Editing a nanobody against the YmaF-like protein of Fonticella tunisiensis

The target was the YmaF-like protein from Fonticella tunisiensis: MICGHTHYYEGITSCEHGHVHGFAGFTSYAPDTPGHVHYIRGVTTYNNGHVHEYCFYTCPAVPLPGGGHTHLIKGKTAYAAGHIHRMKVYSSDEIM

The starting nanobody, numbered sequentially along its chain, was: QVQLVESGGGLVQAGGSLRLSCAASGSSSTFRLMGWYRQAPGKQREVVATSTITGETLYADSVKGRFTISRDNDKNTVDLQMNNLKPEDTADYYCRALRLISQNRFKTYWGQGTQVTVSS

Predicted complex (target, then binder):
Amino acid sequence: MICGHTHYYEGITSCEHGHVHGFAGFTSYAPDTPGHVHYIRGVTTYNNGHVHEYCFYTCPAVPLPGGGHTHLIKGKTAYAAGHIHRMKVYSSDEIM
Amino acid sequence: QVQLVESGGGLVQAGGSLRLSCAASGSSSTFRLMGWYRQAPGKQREVVATSTITGETLYADSVKGRFTISRDNDKNTVDLQMNNLKPEDTADYYCRALRLISQNRFKTYWGQGTQVTVSS
Repeated sequence: MICGHTHYYEGITSCEHGHVHGFAGFTSYAPDTPGHVHYIRGVTTYNNGHVHEYCFYTCPAVPLPGGGHTHLIKGKTAYAAGHIHRMKVYSSDEIM
Repeated sequence: QVQLVESGGGLVQAGGSLRLSCAASGSSSTFRLMGWYRQAPGKQREVVATSTITGETLYADSVKGRFTISRDNDKNTVDLQMNNLKPEDTADYYCRALRLISQNRFKTYWGQGTQVTVSS
């Protein structure tokens, strides 16, 4: 039985070296405790001949006006092809 | 305004099958995630299955192997094929959709629900 909840996320990285990458996924599961975070892990889309892996924690939960919460996802991809990209998006509200 | 319209609910005998369908109207936008939730009387609403626009799926453990989610991105529809139904699947089933709005934020939409009753 899975405990806790997850969020969907997607976005486009910062433009570096003349290109961007897409990313999407679901966060790790976490209980809905005050100040909780999730972990994201994945691989960007293939653009400009390469991909970037990424692996980092979200920011703490932020309440939404209509109920539920979101997380700011702010971080950097792993180094590949001589550079990194920045990621900055808000997740969905709770999925599960 | 976006409206989600569910159909396909009804009464079925245990072991039977039903197919639920949900169509989004009033929007040309493609939804990034669509899915099905259910709520039995006196219980909390729970996820049944979700599907992303790229086809990644999640299922509740209780329905794995029996239910199949599918979506048509061109029609903004999501279907739930429910096989080998059990009395414990009796619930109101709700369609949910996520739309990406400005500043990389999501908006969630819910349908009005369709009743599924599984008799023993």

All the structures and binding outcomes here were predicted by computation, and none was measured in an experiment.

In the variant with arginine 105 to valine and phenylalanine 106 to alanine, predicted recognition of the target was far poorer than in the starting design, our baseline. In the binder's CDR3, Arg105 had rested on target Tyr90, and Phe106 on target Tyr8, Ser91 and Ser92. With both shortened, the binder could not be placed reliably, plausibly because too much packing surface was gone.

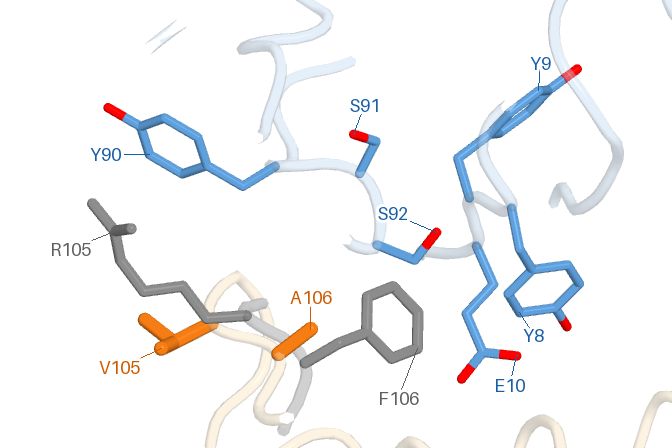
Arginine 105 to valine and phenylalanine 106 to alanine near target Tyr8, Tyr90 and Ser92, with old side chains gray, new ones orange and target residues blue. Here and below, any dashes link polar atoms that lie close in one sampled model; the text counts only contacts that most of the models share.

With threonine 50 to aspartate and arginine 105 to leucine, the predicted affinity fell. Thr50, in CDR2, had grazed target Phe26 and Ile95, and the aspartate brushed only Ile95. The leucine gave up arginine's contact with target Tyr90. A charge beside hydrophobic residues may have been costly, though neither edit was tried alone.

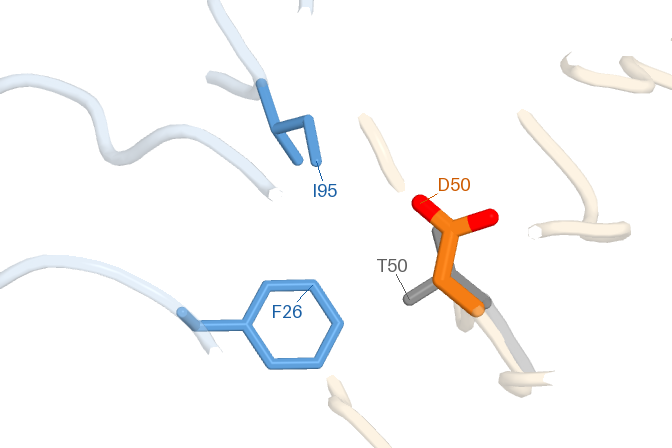
Threonine 50 to aspartate, beside target Phe26 and Ile95.

Following leucine 100 to alanine and asparagine 104 to arginine, both in CDR3, the binder was expected to bind more weakly. Position 100 only skimmed target Glu10 either way. Asn104 had lain against target Val89 and shared a backbone hydrogen bond with Tyr90, whereas the arginine bonded to the backbone of target Lys88, perhaps a poor exchange.

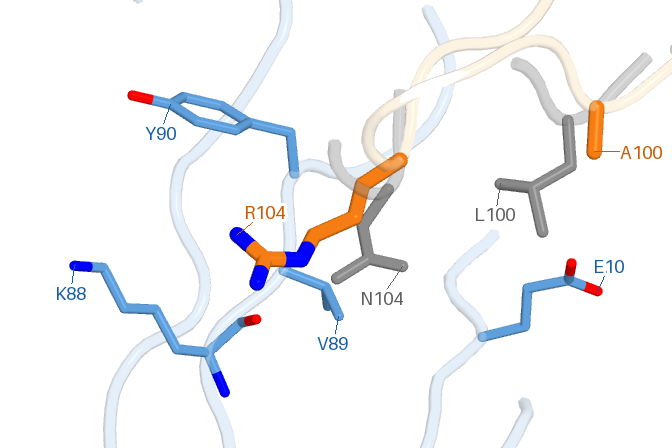
Leucine 100 to alanine and asparagine 104 to arginine, with target Glu10, Lys88, Val89 and Tyr90.

The pair leucine 58 to tyrosine and phenylalanine 106 to isoleucine underperformed the baseline in the predictions. In CDR2, position 58 moved from target Phe26 to Met96. The isoleucine kept target Tyr8 and Ser92 and traded Ser91 for Tyr9. Both new residues found partners, but a branched side chain may have fitted beside Tyr8 less well than a flat ring.

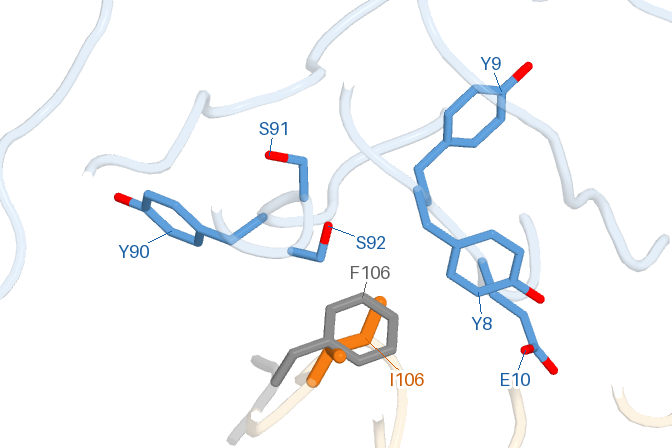
Phenylalanine 106 to isoleucine, among target Tyr8, Tyr9, Ser91 and Ser92.

The computed verdict on threonine 50 to isoleucine, tyrosine 59 to leucine and glutamine 103 to glutamate was essentially unchanged binding. The isoleucine turned a glancing contact with target Ile95 into hydrophobic packing. Position 59 still only grazed target Met96, position 103 still had no lasting partner, and binder Asn104 lost its backbone bond to target Tyr90. These edits were not kept.

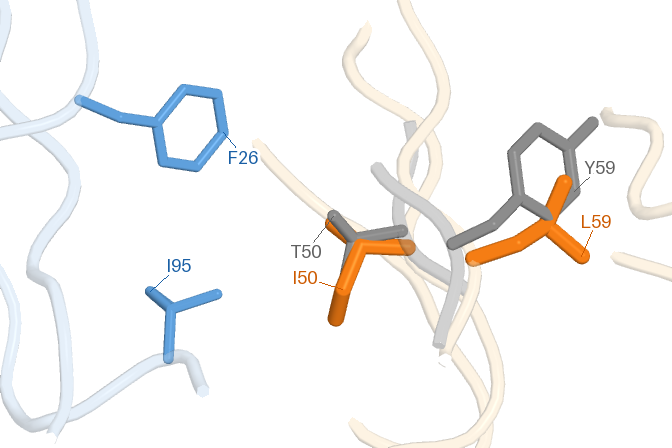
Threonine 50 to isoleucine and tyrosine 59 to leucine, with target Phe26 and Ile95.

In the variant with leucine 58 to serine, arginine 96 to leucine and threonine 108 to asparagine, modelled recognition was poorer. Arg96, in CDR3, had made a salt bridge with target Asp93 and a hydrogen bond to the Glu94 backbone. Leucine could make neither and merely brushed Ile95. Position 108 went from bonding with target Asp93 to bonding with the backbone of Asp93 and Glu94, the serine let go of target Phe26, and the binder shifted.

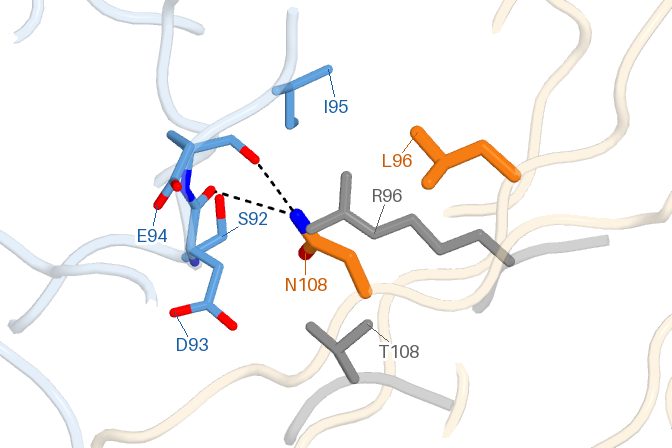
Arginine 96 to leucine and threonine 108 to asparagine, along target Ser92, Asp93, Glu94 and Ile95.

With arginine 32 to histidine and leucine 58 to tryptophan, the predicted affinity fell sharply, and no trustworthy arrangement of the complex emerged. Arg32, in CDR1, had lain against target Glu10 in a salt bridge, which a shorter, mostly neutral histidine would struggle to keep. Tryptophan may also have been too bulky for leucine's place on target Phe26.

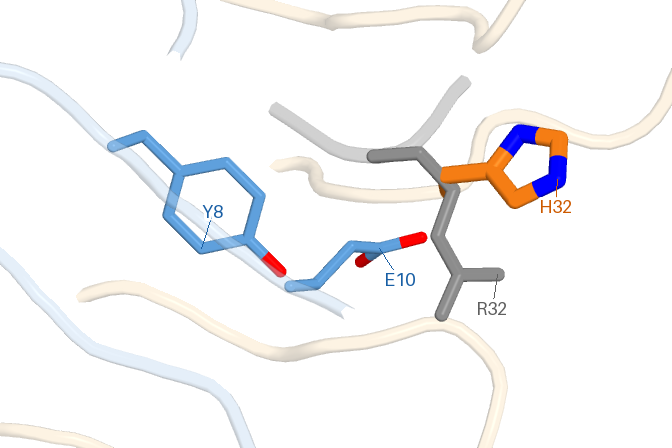
Arginine 32 to histidine, near target Tyr8 and Glu10.

Following tyrosine 59 to phenylalanine, leucine 100 to valine and phenylalanine 106 to isoleucine, binding was computed to be weaker. Position 59 lost its faint touch on target Met96, and binder Thr52 came off target Tyr8. Yet the valine settled against target Glu10, and the isoleucine kept phenylalanine's partners while adding Tyr9, so the contacts did not clearly explain the decline.

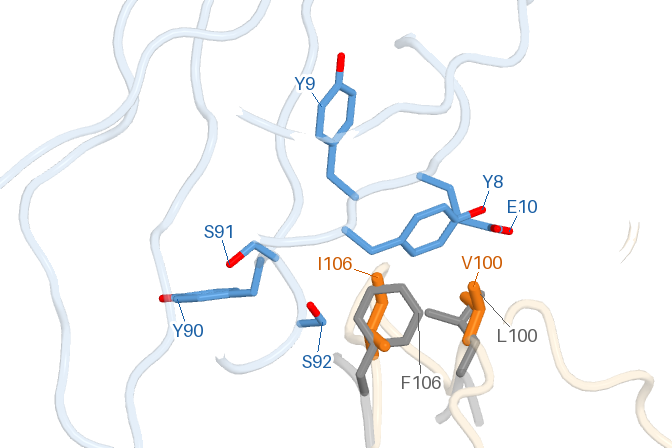
Leucine 100 to valine and phenylalanine 106 to isoleucine, with target Tyr8, Tyr9, Glu10, Ser91 and Ser92.

Together, arginine 96 to asparagine and leucine 100 to proline left predicted binding far behind the baseline, with no dependable placement of the binder. Asparagine, short and neutral, could not replace the salt bridge to target Asp93. Leu100 had hardly met target Glu10, but proline restricts the backbone and may have distorted CDR3.

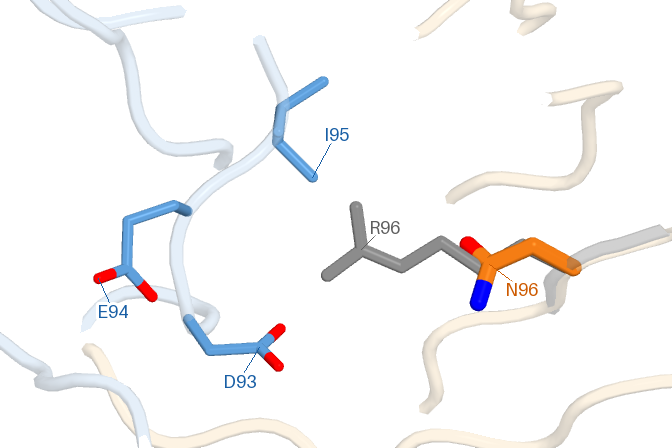
Arginine 96 to asparagine, with the variant laid onto the baseline's pose beside target Asp93, Glu94 and Ile95.

For leucine 33 to glutamine with leucine 58 to phenylalanine, the verdict was greatly reduced predicted binding. Leu33, in CDR1, had nestled against target Tyr8, Phe26 and Ile95, and binder Leu58 had shared Phe26. The new complex was too uncertain to read contacts from, but a polar amide probably suited that hydrophobic patch poorly.

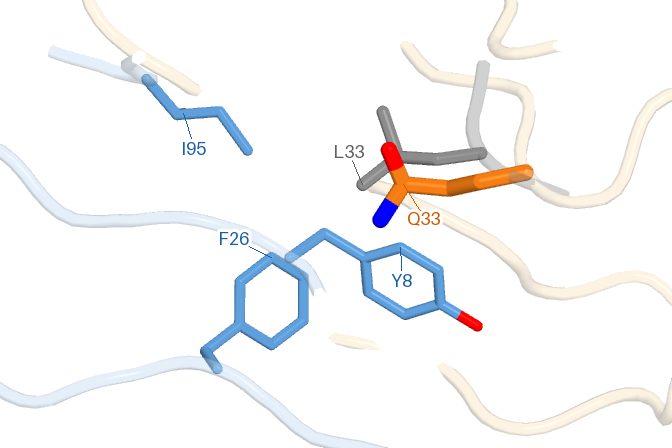
Leucine 33 to glutamine, among target Tyr8, Phe26 and Ile95.

In the variant with threonine 52 to serine and arginine 96 to phenylalanine, predicted recognition was much poorer. Position 52, in CDR2, lost its hold on target Tyr8 and Phe26, and the new phenylalanine lay on Phe26 in place of bridging to Asp93. The binder moved, bringing its framework residues Gln44 and Arg45 onto target Tyr29 and taking its Leu58 off Phe26. Losing the salt bridge may have freed it to slide.

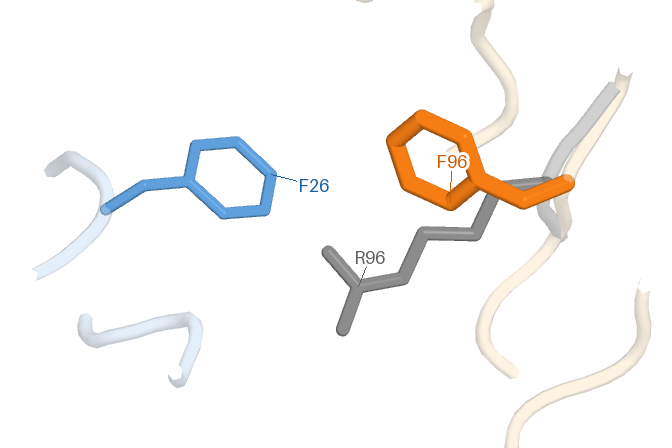
Arginine 96 to phenylalanine beside target Phe26, with the old binder laid onto the new pose.

With threonine 50 to alanine, arginine 96 to glycine and leucine 98 to valine, the computed affinity dropped steeply. Every new residue was smaller, and none stayed in touch with the target. Gone were the light contacts from position 50, the salt bridge to target Asp93 and the packing of binder Leu98 against target Tyr8. These side chains were apparently too short to reach.

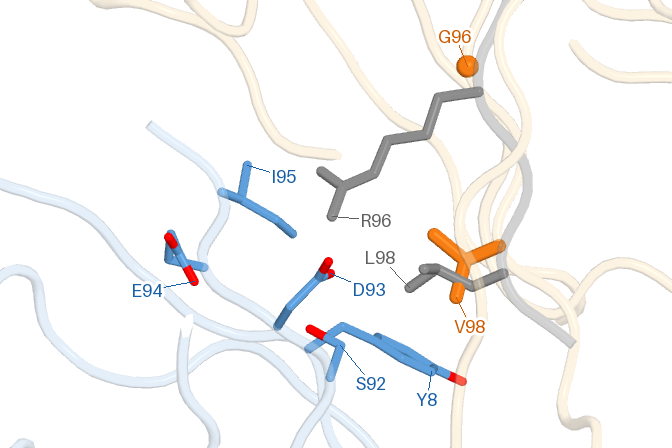
Arginine 96 to glycine and leucine 98 to valine, with target Tyr8, Asp93, Glu94 and Ile95.

Following leucine 33 to methionine, tyrosine 59 to tryptophan and leucine 98 to arginine, the binder was predicted to bind far more weakly, and where it sat was unclear. Both leucines had leaned on target Tyr8, while Tyr59 had only skimmed target Met96. A more flexible chain at 33 and a long, charged one at 98 could each have upset the packing around that ring.

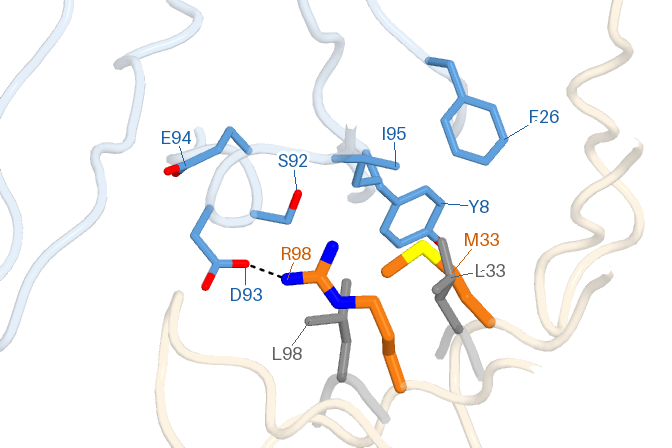
Leucine 33 to methionine and leucine 98 to arginine, with target Tyr8, Phe26, Asp93 and Ile95.

The combination of arginine 96 to methionine and arginine 105 to tyrosine fell far short of the baseline in modelled binding. The binder changed position, and residue 105 went from target Tyr90 to Leu64. Methionine, long but uncharged, found no stable partner, which suggested that length alone could not replace arginine's attraction to target Asp93.

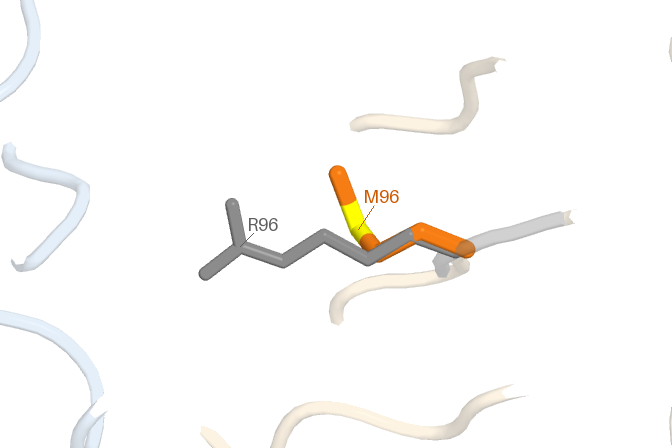
Arginine 96 to methionine, with the old binder laid onto the new pose and no target residues drawn.

The prediction for arginine 105 to lysine, phenylalanine 106 to tyrosine and threonine 108 to leucine was severely reduced binding, without a reliable model of the complex. Lysine preserved the charge of the residue that had lain on target Tyr90. Tyrosine, though, added a hydroxyl that may not have fitted among target Tyr8, Ser91 and Ser92, and leucine lacked threonine's hydroxyl for bonding to target Asp93.

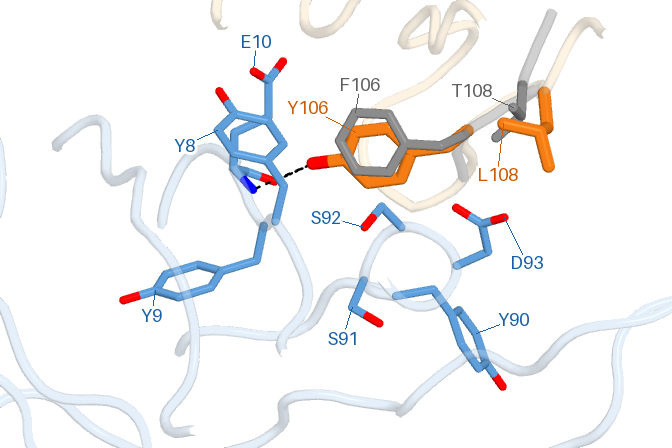
Phenylalanine 106 to tyrosine and threonine 108 to leucine, with target Tyr8, Ser91, Ser92 and Asp93.

In the variant with leucine 33 to phenylalanine, glutamine 103 to valine and threonine 108 to arginine, computed recognition was poorer, so the starting design remained the baseline. The phenylalanine kept leucine's partners, and position 103 stayed out of contact. The arginine replaced a hydrogen bond to target Asp93 with a salt bridge and also reached the backbone of Pro65 and Gly67. Binder Arg96 and Asn104 lost bonds to the target backbone while Val47 gained one, leaving no obvious cause for the result.

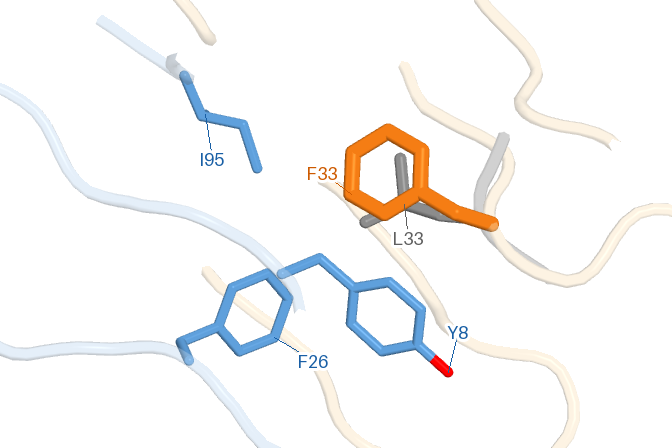
Leucine 33 to phenylalanine, among target Tyr8, Phe26 and Ile95.

With threonine 52 to serine and threonine 54 to tyrosine, the predicted affinity rose, and this variant became the baseline. Thr54, in CDR2, had had no lasting partner, but the tyrosine reached target Glu10 and Ala24. The serine kept target Tyr8 and gave up Phe26, which binder Thr50 now pressed against. Binder Val47 gained packing with target Ile95 and a backbone bond with Met96, while binder Leu33 left Ile95, and Arg96 and Asn104 lost their bonds to the target backbone. The ring's added reach seemed the likeliest benefit, though the tyrosine was never tried alone.

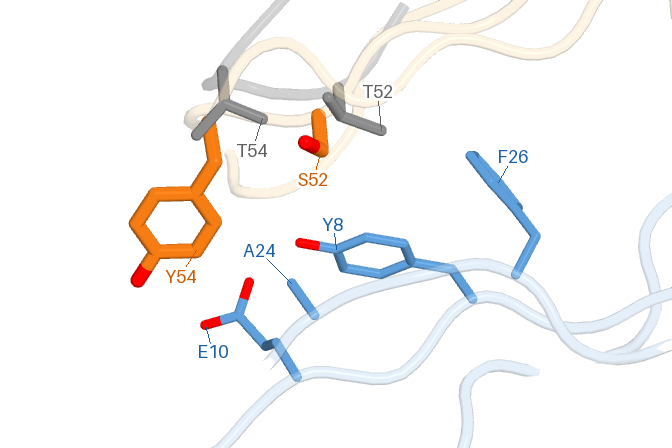
Threonine 52 to serine and threonine 54 to tyrosine, with target Tyr8, Glu10, Ala24 and Phe26.

Following glutamate 56 to leucine and glutamine 103 to asparagine, the binder was expected to bind more strongly than that new baseline, and both edits were carried forward. In CDR2, Glu56 had rested on target Phe26, and the leucine settled on Ala24. Position 103 again made no regular contact. A nonpolar side chain plausibly suited this hydrophobic stretch of target strand better than a carboxylate.

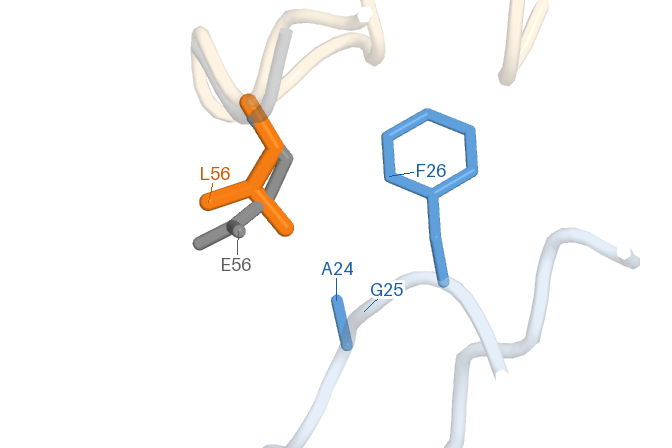
Glutamate 56 to leucine, beside target Ala24, Gly25 and Phe26.

The set of arginine 99 to leucine, asparagine 104 to glycine and arginine 105 to leucine outperformed the updated baseline in the predictions and was kept. The contacts did not show why. Before and after, position 99 had no regular partner, 104 grazed target Tyr90, and 105 lay against it. Less positive charge or a more pliable CDR3 might have helped, but the same leucine at 105 had appeared in an earlier losing variant.

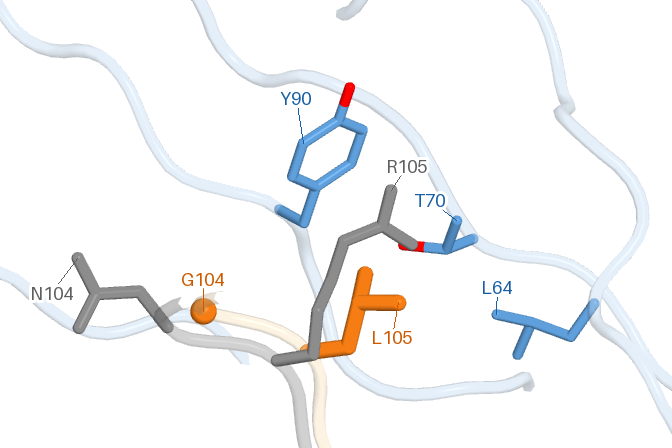
Asparagine 104 to glycine and arginine 105 to leucine, with target Leu64, Thr70 and Tyr90.

That variant was the best overall, with a confidently modelled interface and far better predicted binding than the start. It carried the new residues Ser52, Tyr54, Leu56, Leu99, Asn103, Gly104 and Leu105, in this sequence: QVQLVESGGGLVQAGGSLRLSCAASGSSSTFRLMGWYRQAPGKQREVVATSSIYGLTLYADSVKGRFTISRDNDKNTVDLQMNNLKPEDTADYYCRALLLISNGLFKTYWGQGTQVTVSS

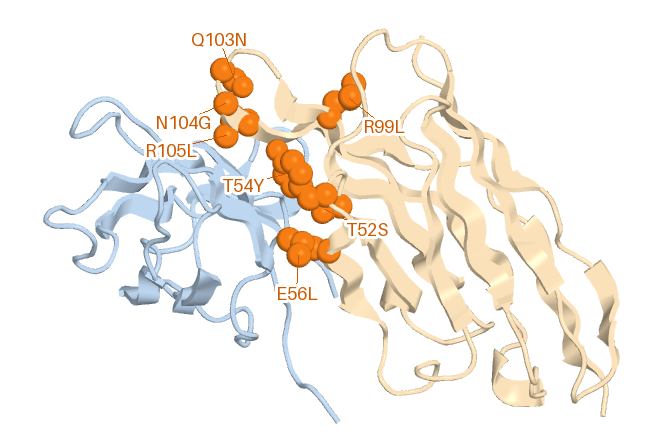
The whole final complex, with the target pale blue, the binder pale orange and the side chains that differ from the start as orange spheres.

So what did this target want from a binder? The predictions favored hydrophobic cover over target Tyr8 and Phe26, supplied by leucines at binder positions 33 and 58 and phenylalanine at 106, with small hydroxyl-bearing residues at 50 and 52. Around that patch, they favored arginines at 32 and 96 to pair with target Glu10 and Asp93, and threonine at 108 to hydrogen bond with Asp93. The binder's framework Val47 held the end of the target chain, and its Leu105 covered target Tyr90.

The most readable gains came in CDR2, where the predictions favored variants with tyrosine at 54 and leucine at 56, both reaching target Ala24. They disfavored every variant that replaced binder Arg96, Phe106, Leu33, Leu58, Leu98, Leu100 or Thr108, as well as those with histidine at 32 or aspartate at 50. Because edits always came in groups, no single residue could take the blame, but the most repeated warning was against removing the arginine that faced target Asp93.